# Editing a minibinder against a release factor-like protein

The surface this binder covers belongs to a peptide chain release factor-like protein from Phycisphaerae. Two helices supply a largely hydrophobic patch, a strand runs alongside, and loops add polar and charged side chains at the rim.

Target sequence: MPYRFLTDAALLAQCRVDHYRGSGPGGQKRNKTSNAVRIVHVASGVLVTATECRSTELNTLHAIRRLRVKMAADLREPIALETFAPPDWFLTIRAGNRIAVSHRHDLYGAAGGLALDLLKATAGSPSAVAANLGVTTTAVIKLLGEEHAWWTAANQIRAETGKKPLTAK

Starting minibinder, 83 residues: MDELERRATELVYRFFEEKIAELPDDFTINEFAVVAFEVRERVKKQFPPEEQERVQDIFFDVIEKIDDKHSFLEWVRRLKRRR

Predicted starting complex, target first:
């Protein structure tokens, strides 16, 4: 997945950005809707919207983070477990047996994507994901729980392999 | 305001002023976002890695404050007139 390591500017260059106008009665809600930004990563078709800020400019800056989160949820990279080792970039965010990445970190989306790729490769086993990354199962569950889209994708992977949904710890 | 916040804020303004000269007067949102991301990264590089998340927060706080006072378009136009 080459998109995970593009700069934000380079990723944006692969996207189409539209202003979305959802006009309606009501002052503050109408203002937020008129500032909506829709961003589409053209090659993958993944899209998100951002509506929380007063300006389309600010919403555009926030939409890239949301796009990376959505792309990590929707797009899978196959992993050959037999040869898997944690990549060097992951080692920069591994702190002991935990994952030290906030939603603001440049590698946040890559971390979520890698966890979901491993979850698929391990047939829905969070403990196997943790073992492959050198972290605790709790750290994996916590990461997947940071984003609703990741939690949903994780449970979809588990359902495909006949496993029950994850429970938050 | 502590010293980290003061220095990061100063750098955000300075690097925006330098970089905004590259924008055309009728810039698109994409062109703005590219400049904003480049400024953010340039500011972050002036600080140790352990401070960079806080510096990123400060970057967005500054941009939000500018947006509260003016539109970004008018702020950019004002800076370009200073040239």
């Amino acid at each position: 997945m080459p998109y995970r390591f593009l700069t934000d500017a380079a990723l944006l260059a692969q996207c189409r950005v539209d202003h979305y106008r959802g006009s309606g009665p009501g002052g503050q809600k109408r203002n937020k809707t008129s500032n909506a930004v829709r961003i589409v990563h053209v090659a993958s078709g993944v899209l998100v919207t951002a509506t929380e800020c007063r300006s389309t400019e600010l919403n555009t800056l926030h939409a890239i983070r949301r796009l990376r989160v959505k792309m990590a949820a929707d797009l899978r990279e196959p992993i050959a477990l037999e040869t898997f080792a944690p990549p060097d970039w992951f080692l920069t965010i591994r702190a002991g047996n935990r994952i030290a990445v906030s939603h603001r970190h440049d590698l946040y989306g890559a971390a979520g994507g890698l966890a979901l790729d491993l979850l698929k490769a391990t047939a829905g086993s969070p403990s196997a994901v943790a073992a492959n990354l050198g972290v605790t199962t709790t750290a994996v569950i916590k990461l997947l729980g940071e984003e609703h889209a990741w939690w949903t994708a994780a449970n979809q992977i588990r359902a495909e392999t006949g496993k029950k949904p994850l429970t938050a710890k | 305001m502590d010293e980290l916040e003061r220095r990061a804020t100063e750098l955000v303004y300075r690097f925006f002023e330098e970089k905004i000269a590259e924008l055309p007067d009728d810039f698109t949102i994409n062109e703005f976002a590219v400049v904003a991301f480049e400024v953010r990264e340039r500011v972050k590089k002036q600080f140790p890695p352990e401070e960079q998340e806080r510096v990123q927060d400060i970057f967005f706080d500054v941009i939000e404050k500018i947006d509260d006072k003016h539109s970004f378009l008018e702020w950019v136009r004002r800076l370009k007139r200073r040239r």

The binder's second helix lies across the target's Asp8, Ala9, Leu61 and Ile64, while its third reaches Leu58, His62 and the loop holding Arg104. Each candidate is made from the best design so far, the incumbent, and compared with it. Structures and outcomes alike are computational: a prediction, not an assay, decides every verdict.

## A36G

Against the starting design, A36G is predicted to make a far poorer binder. Ala36, in the binder's second helix, rests on the target's Leu61, which glycine hardly reaches. The binder's Phe60 also loses hold of that leucine. Removing the methyl group probably leaves a gap, and glycine may loosen the helix too.

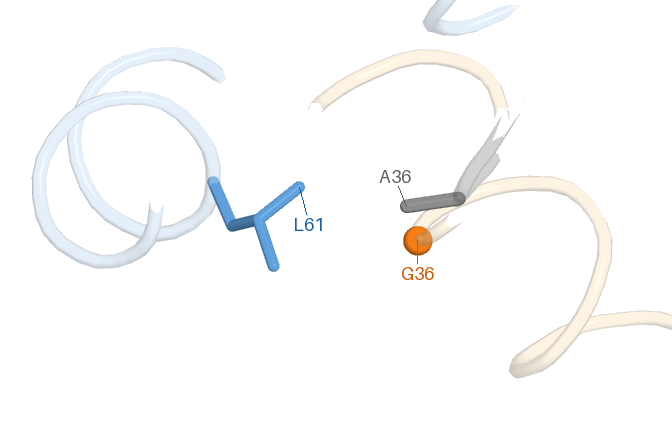
A36G beside the target's Leu61, with the old side chain gray, the new one orange and target residues blue. These views use one predicted model apiece and draw its polar contacts as dashes; the discussion ignores those that don't recur across predictions.

## R40E

Predicted affinity for the R40E candidate goes down. Arg40, a turn further along the same helix, forms a salt bridge with the target's Asp8. Glutamate puts a negative charge beside that aspartate, so the likely cause is attraction turning into repulsion.

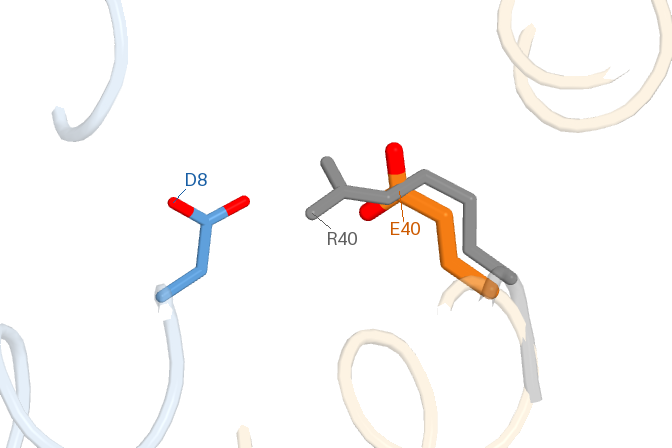
R40E with the target's Asp8.

## F32W and I63Y

What F32W and I63Y do together is sharply reduce predicted binding. The binder's Phe32 lies against the target's Glu57 and Leu61, and its Ile63, in the third helix, against Leu58. With both enlarged, the binder has no reliable placement. Crowding is plausible, but neither edit can be singled out.

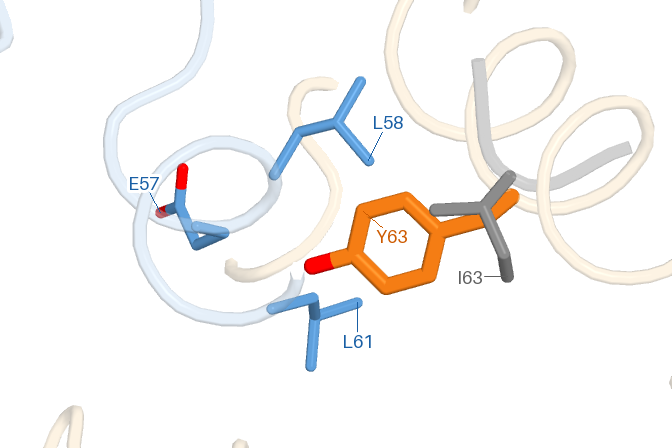
I63Y with the target's Glu57, Leu58 and Leu61.

## A33F and V34E

The candidate carrying A33F and V34E shows a large loss of predicted affinity. In the binder's second helix, Ala33 only grazes the target's Leu12, Thr60 and Leu61, and Val34 grazes Ala9 and Leu12. No trustworthy complex emerges after the edits. The ring may not fit, the charge may suit its greasy surroundings badly, or both.

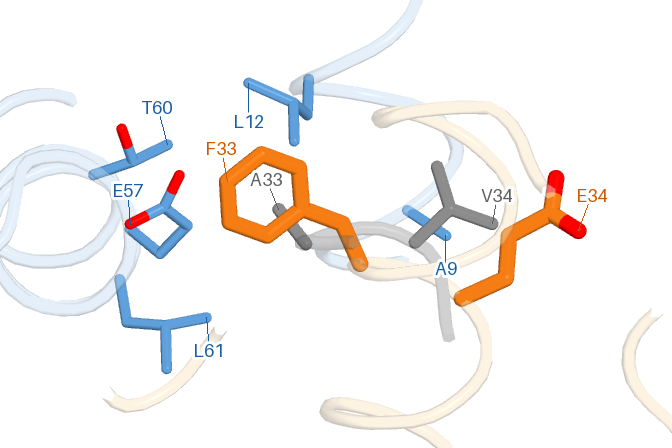
A33F and V34E among the target's Ala9, Leu12, Glu57, Thr60 and Leu61.

## I29N and A36M

With I29N and A36M, this is probably a much worse binder. Ile29 of the second helix sits on the target's His19 and Thr60, and Ala36 on Leu61. The edited binder cannot be docked with confidence. Methionine may be too long for alanine's place, though the asparagine could also be responsible.

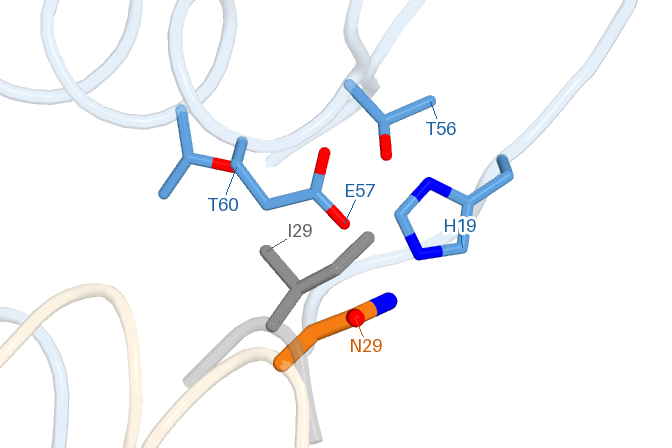
I29N with the target's His19, Thr56, Glu57 and Thr60.

## R40Y and K44A

Against the incumbent, R40Y with K44A is predicted to leave the binder far weaker. Two salt bridges disappear: binder Arg40 to target Asp8, and binder Lys44 to target Asp106. The tyrosine merely brushes Asp106, and the alanine makes no lasting contact. As with R40E, the result suggests that this end of the helix benefits from positive charge.

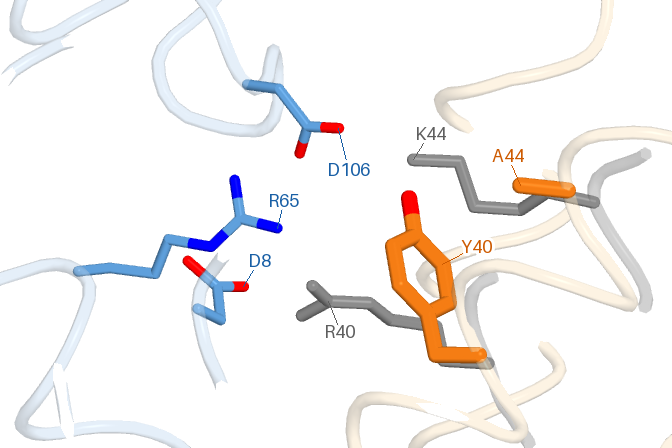
R40Y and K44A with the target's Asp8, Arg65 and Asp106.

## F60W

Predicted affinity goes up with F60W. In the binder's third helix, Phe60 covers the target's Leu61 and His62. Tryptophan keeps both and extends to Arg65 and Arg104, probably because its broader ring offers more surface to the long arginine side chains.

Nearby, the binder's Gln56 gains a hydrogen bond to the target's Asp106, while its Asp57 loses a salt bridge to Arg104. This candidate becomes the incumbent.

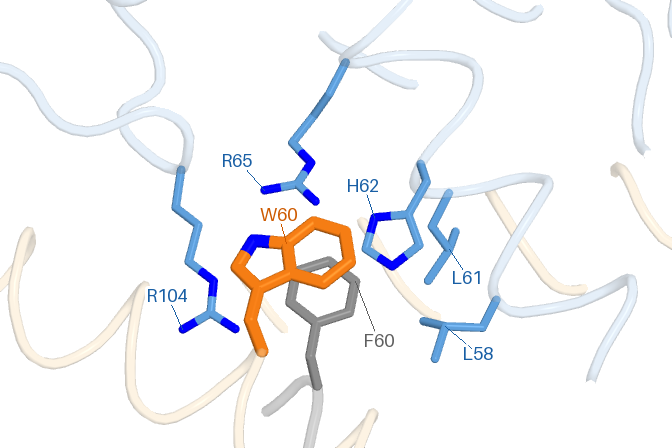
F60W with the target's Leu58, Leu61, His62, Arg65 and Arg104.

## I29M and E64Q

The effect of I29M with E64Q is to reduce predicted binding. The binder's Ile29 now touches the target's His19, Thr56, Glu57 and Thr60, and methionine keeps only the first two. In the third helix, Glu64 has been pairing with the target's Arg104, whereas neutral glutamine just skims Cys53 and Leu58. Either loss could matter, and the incumbent stays.

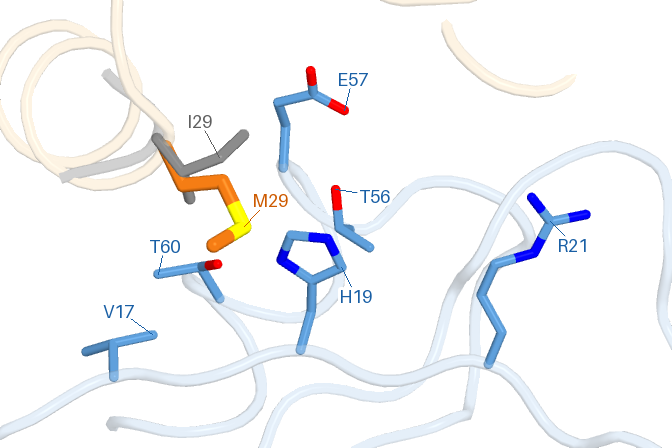
I29M with the target's His19, Thr56, Glu57 and Thr60.

## N30Q

For N30Q, the prediction is a loss of affinity. Asn30, early in the binder's second helix, leans on the target's Leu12. The longer glutamine keeps that contact, adds Val17, and hydrogen bonds to the backbone of Leu12 and Cys15.

Those gains do not explain the result. Contacts also shift around the target's Arg104 loop, where the binder's Asp57 gains a salt bridge but Glu53, Gln56 and Asp61 each lose an interaction.

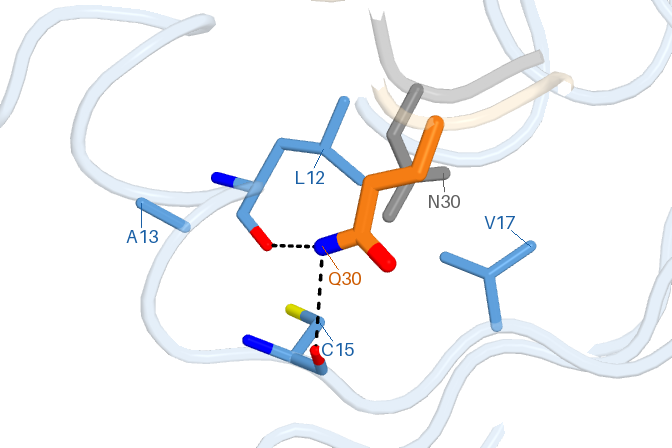
N30Q with the target's Leu12, Ala13, Cys15 and Val17.

## V34I

V34I is probably a neutral change. The binder's Val34 is only just within reach of the target's Leu12, and the same holds for isoleucine. The extra carbon seems to find nothing to grip in this candidate, so valine remains.

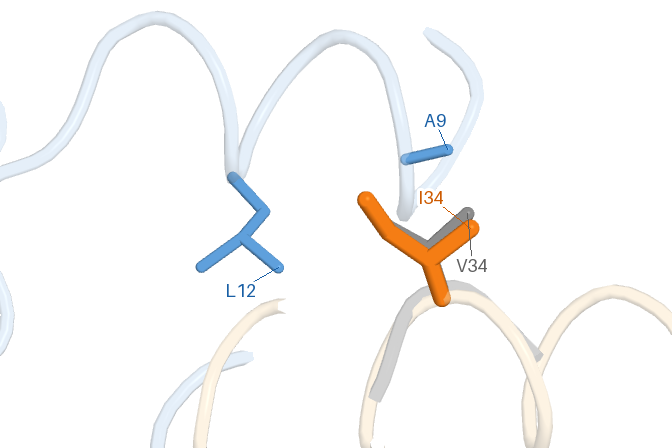
V34I near the target's Ala9 and Leu12.

## E41D and K44R

Compared with the incumbent, E41D and K44R are predicted to leave binding about the same. The binder's Glu41 sits close to the like-charged Asp106 of the target, and the shorter aspartate withdraws from contact. Arginine at 44 preserves lysine's salt bridge to Asp106. Easing the apparent repulsion brings no net benefit in this pairing, and neither edit is kept.

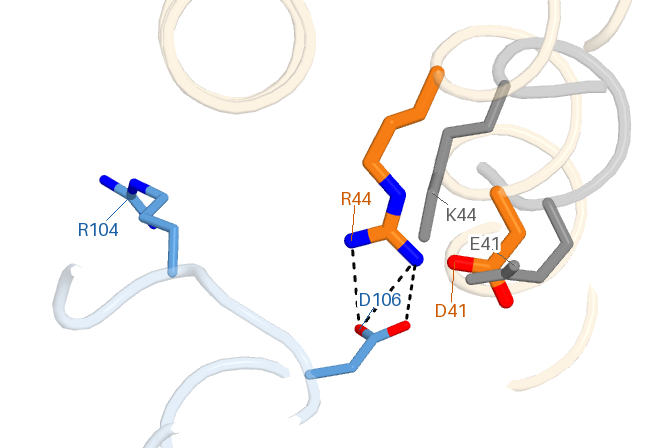
K44R and E41D with the target's Arg104 and Asp106.

## F37M

Predicted affinity for the F37M candidate drops steeply. Phe37, in the binder's second helix, spans both target helices, touching Asp8 and Ala9 on one and Leu61 and Ile64 on the other. With methionine, no dependable binding arrangement is found. Hydrophobicity alone appears insufficient here: the broad, rigid ring probably fills the space in a way a flexible chain cannot.

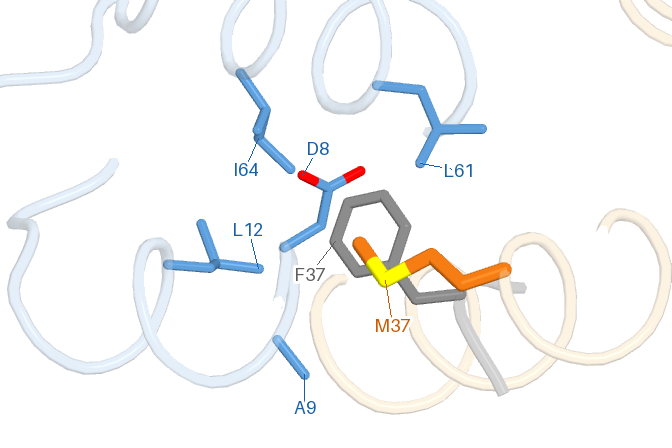
F37M among the target's Asp8, Ala9, Leu12, Leu61 and Ile64.

## I63L and F72Y

What I63L and F72Y do, basically, is leave predicted binding as it was. Leucine at binder position 63 meets the target's Leu58 just as isoleucine does. In the fourth helix, Phe72 has only a glancing contact with the target's Ser55, while tyrosine settles against Ser55, Glu57 and Leu58. Other contacts loosen, perhaps offsetting that gain, and the incumbent is retained.

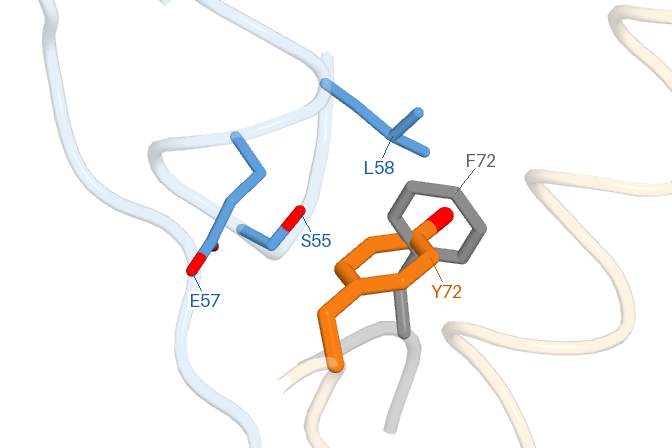
F72Y with the target's Ser55, Glu57 and Leu58.

## Q56R

The Q56R candidate comes with a loss of predicted affinity. From the binder's third helix, Gln56 hydrogen bonds to the target's Asp106 and to the backbone of Arg104. Arginine trades these for a salt bridge with Asp106 and contact with His105. A long, positive side chain may sit awkwardly so near Arg104, even with an acidic partner available.

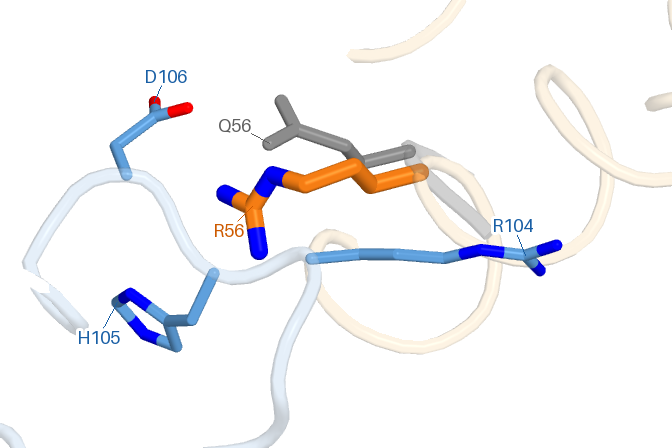
Q56R with the target's Arg104, His105 and Asp106.

## L73I

L73I probably makes little difference to binding. Leu73, in the binder's fourth helix, touches the target's Arg21, and isoleucine touches Glu57 instead. One peripheral contact appears to be worth about as much as the other, so leucine stays.

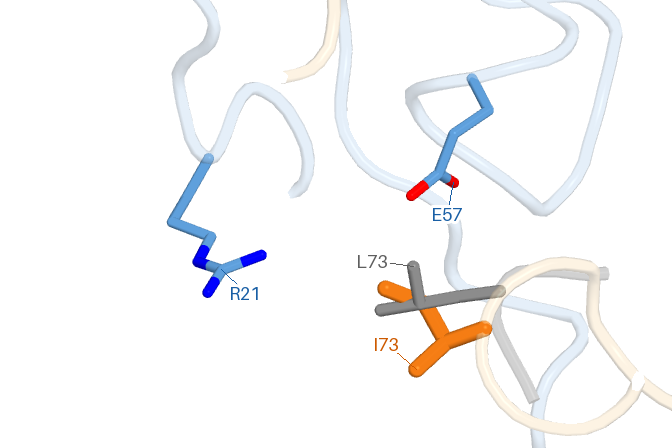
L73I with the target's Arg21 and Glu57.

## N30Q and V34I

Against the incumbent, N30Q with V34I is predicted to give a better binder. Gln30 again reaches beyond asparagine's contact with the target's Leu12, touching Val17 and hydrogen bonding to the backbone of Leu12 and Cys15. This time Ile34 nestles against Leu12 and Ala13, where valine only grazed Leu12.

On this same incumbent, N30Q alone was unfavorable and V34I alone neutral, so the gain belongs to the pair. The two sit a helical turn apart, and glutamine may position the helix so that isoleucine can make contact. Both are carried forward.

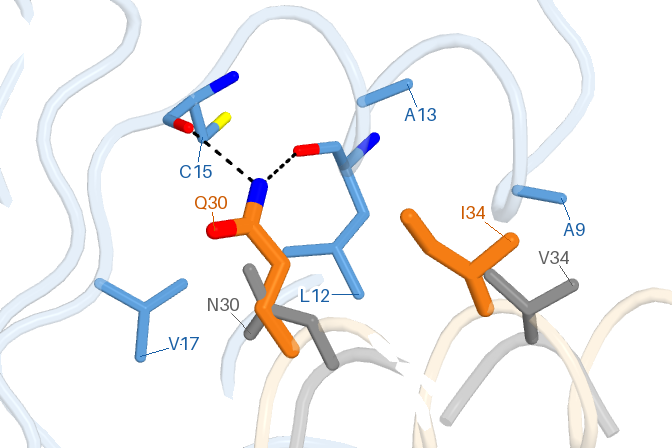
N30Q and V34I with the target's Ala9, Leu12, Ala13, Cys15 and Val17.

## I29S

With I29S, predicted affinity rises. The binder's Ile29 lies against the target's His19, Thr56, Glu57 and Thr60. Serine gives up His19, stays against Thr56 and Glu57, and forms a hydrogen bond with Thr60. A small hydroxyl seems to suit this polar corner better than a hydrocarbon does. The earlier asparagine and methionine came with other edits, so they say little about this position alone. Ser29 joins the incumbent.

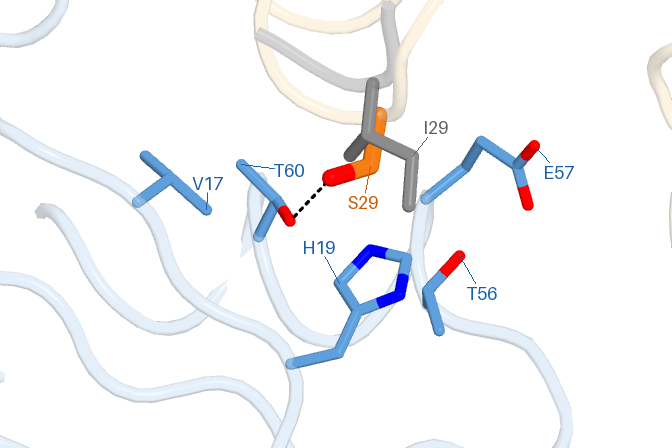
I29S with the target's His19, Thr56, Glu57 and Thr60.

## Q56H

Q56H comes out roughly level in predicted affinity. The binder's Gln56 hydrogen bonds to the backbone of the target's Arg104, while histidine simply rests against that residue. The bond therefore looks replaceable, which suggests that arginine's earlier trouble here involved more than losing it. Glutamine is kept.

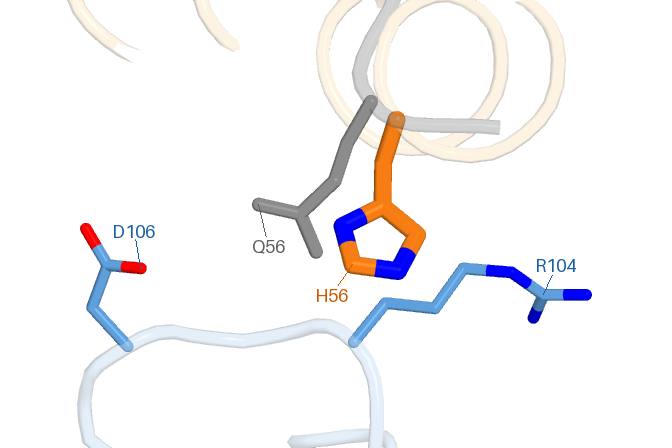
Q56H with the target's Arg104 and Asp106.

## What this target wants from a binder

The best design carries I29S, N30Q, V34I and F60W. It is predicted to bind far better than the start, with a confidently modelled interface.

Final sequence: MDELERRATELVYRFFEEKIAELPDDFTSQEFAIVAFEVRERVKKQFPPEEQERVQDIFWDVIEKIDDKHSFLEWVRRLKRRR

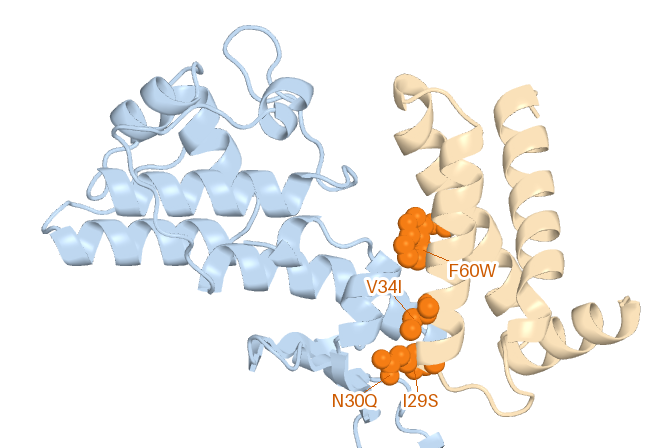
The whole final complex, with the target pale blue, the binder pale orange and side chains that differ from the start as orange spheres.

At the center, the predictions favor close hydrophobic packing around the target's Leu61. That means an aromatic ring at binder position 37, alanine at 36 and tryptophan at 60, which also covers the target's His62. At the start of the second helix, they favor serine at 29 to bond with the target's Thr60, and glutamine at 30 together with isoleucine at 34 against Leu12 and its neighbors.

At the rim, the predictions favor complementary charge: the binder's Arg40 opposite the target's Asp8, and lysine or arginine at 44 opposite Asp106. The final model also pairs the binder's Glu53 and Asp57 with the target's Arg104, and Asp68 with Arg54, though no edit tests these. Conservative changes at binder positions 41, 63, 72 and 73 appear tolerated.

The edits predicted to be worth avoiding are glycine at 36, methionine at 37, an acid at 40, arginine at 56 and glutamine at 30 without its partner. Added bulk at 32, 33, 36 or 63 and an acid at 34 are also suspect, although each was tried only alongside another edit.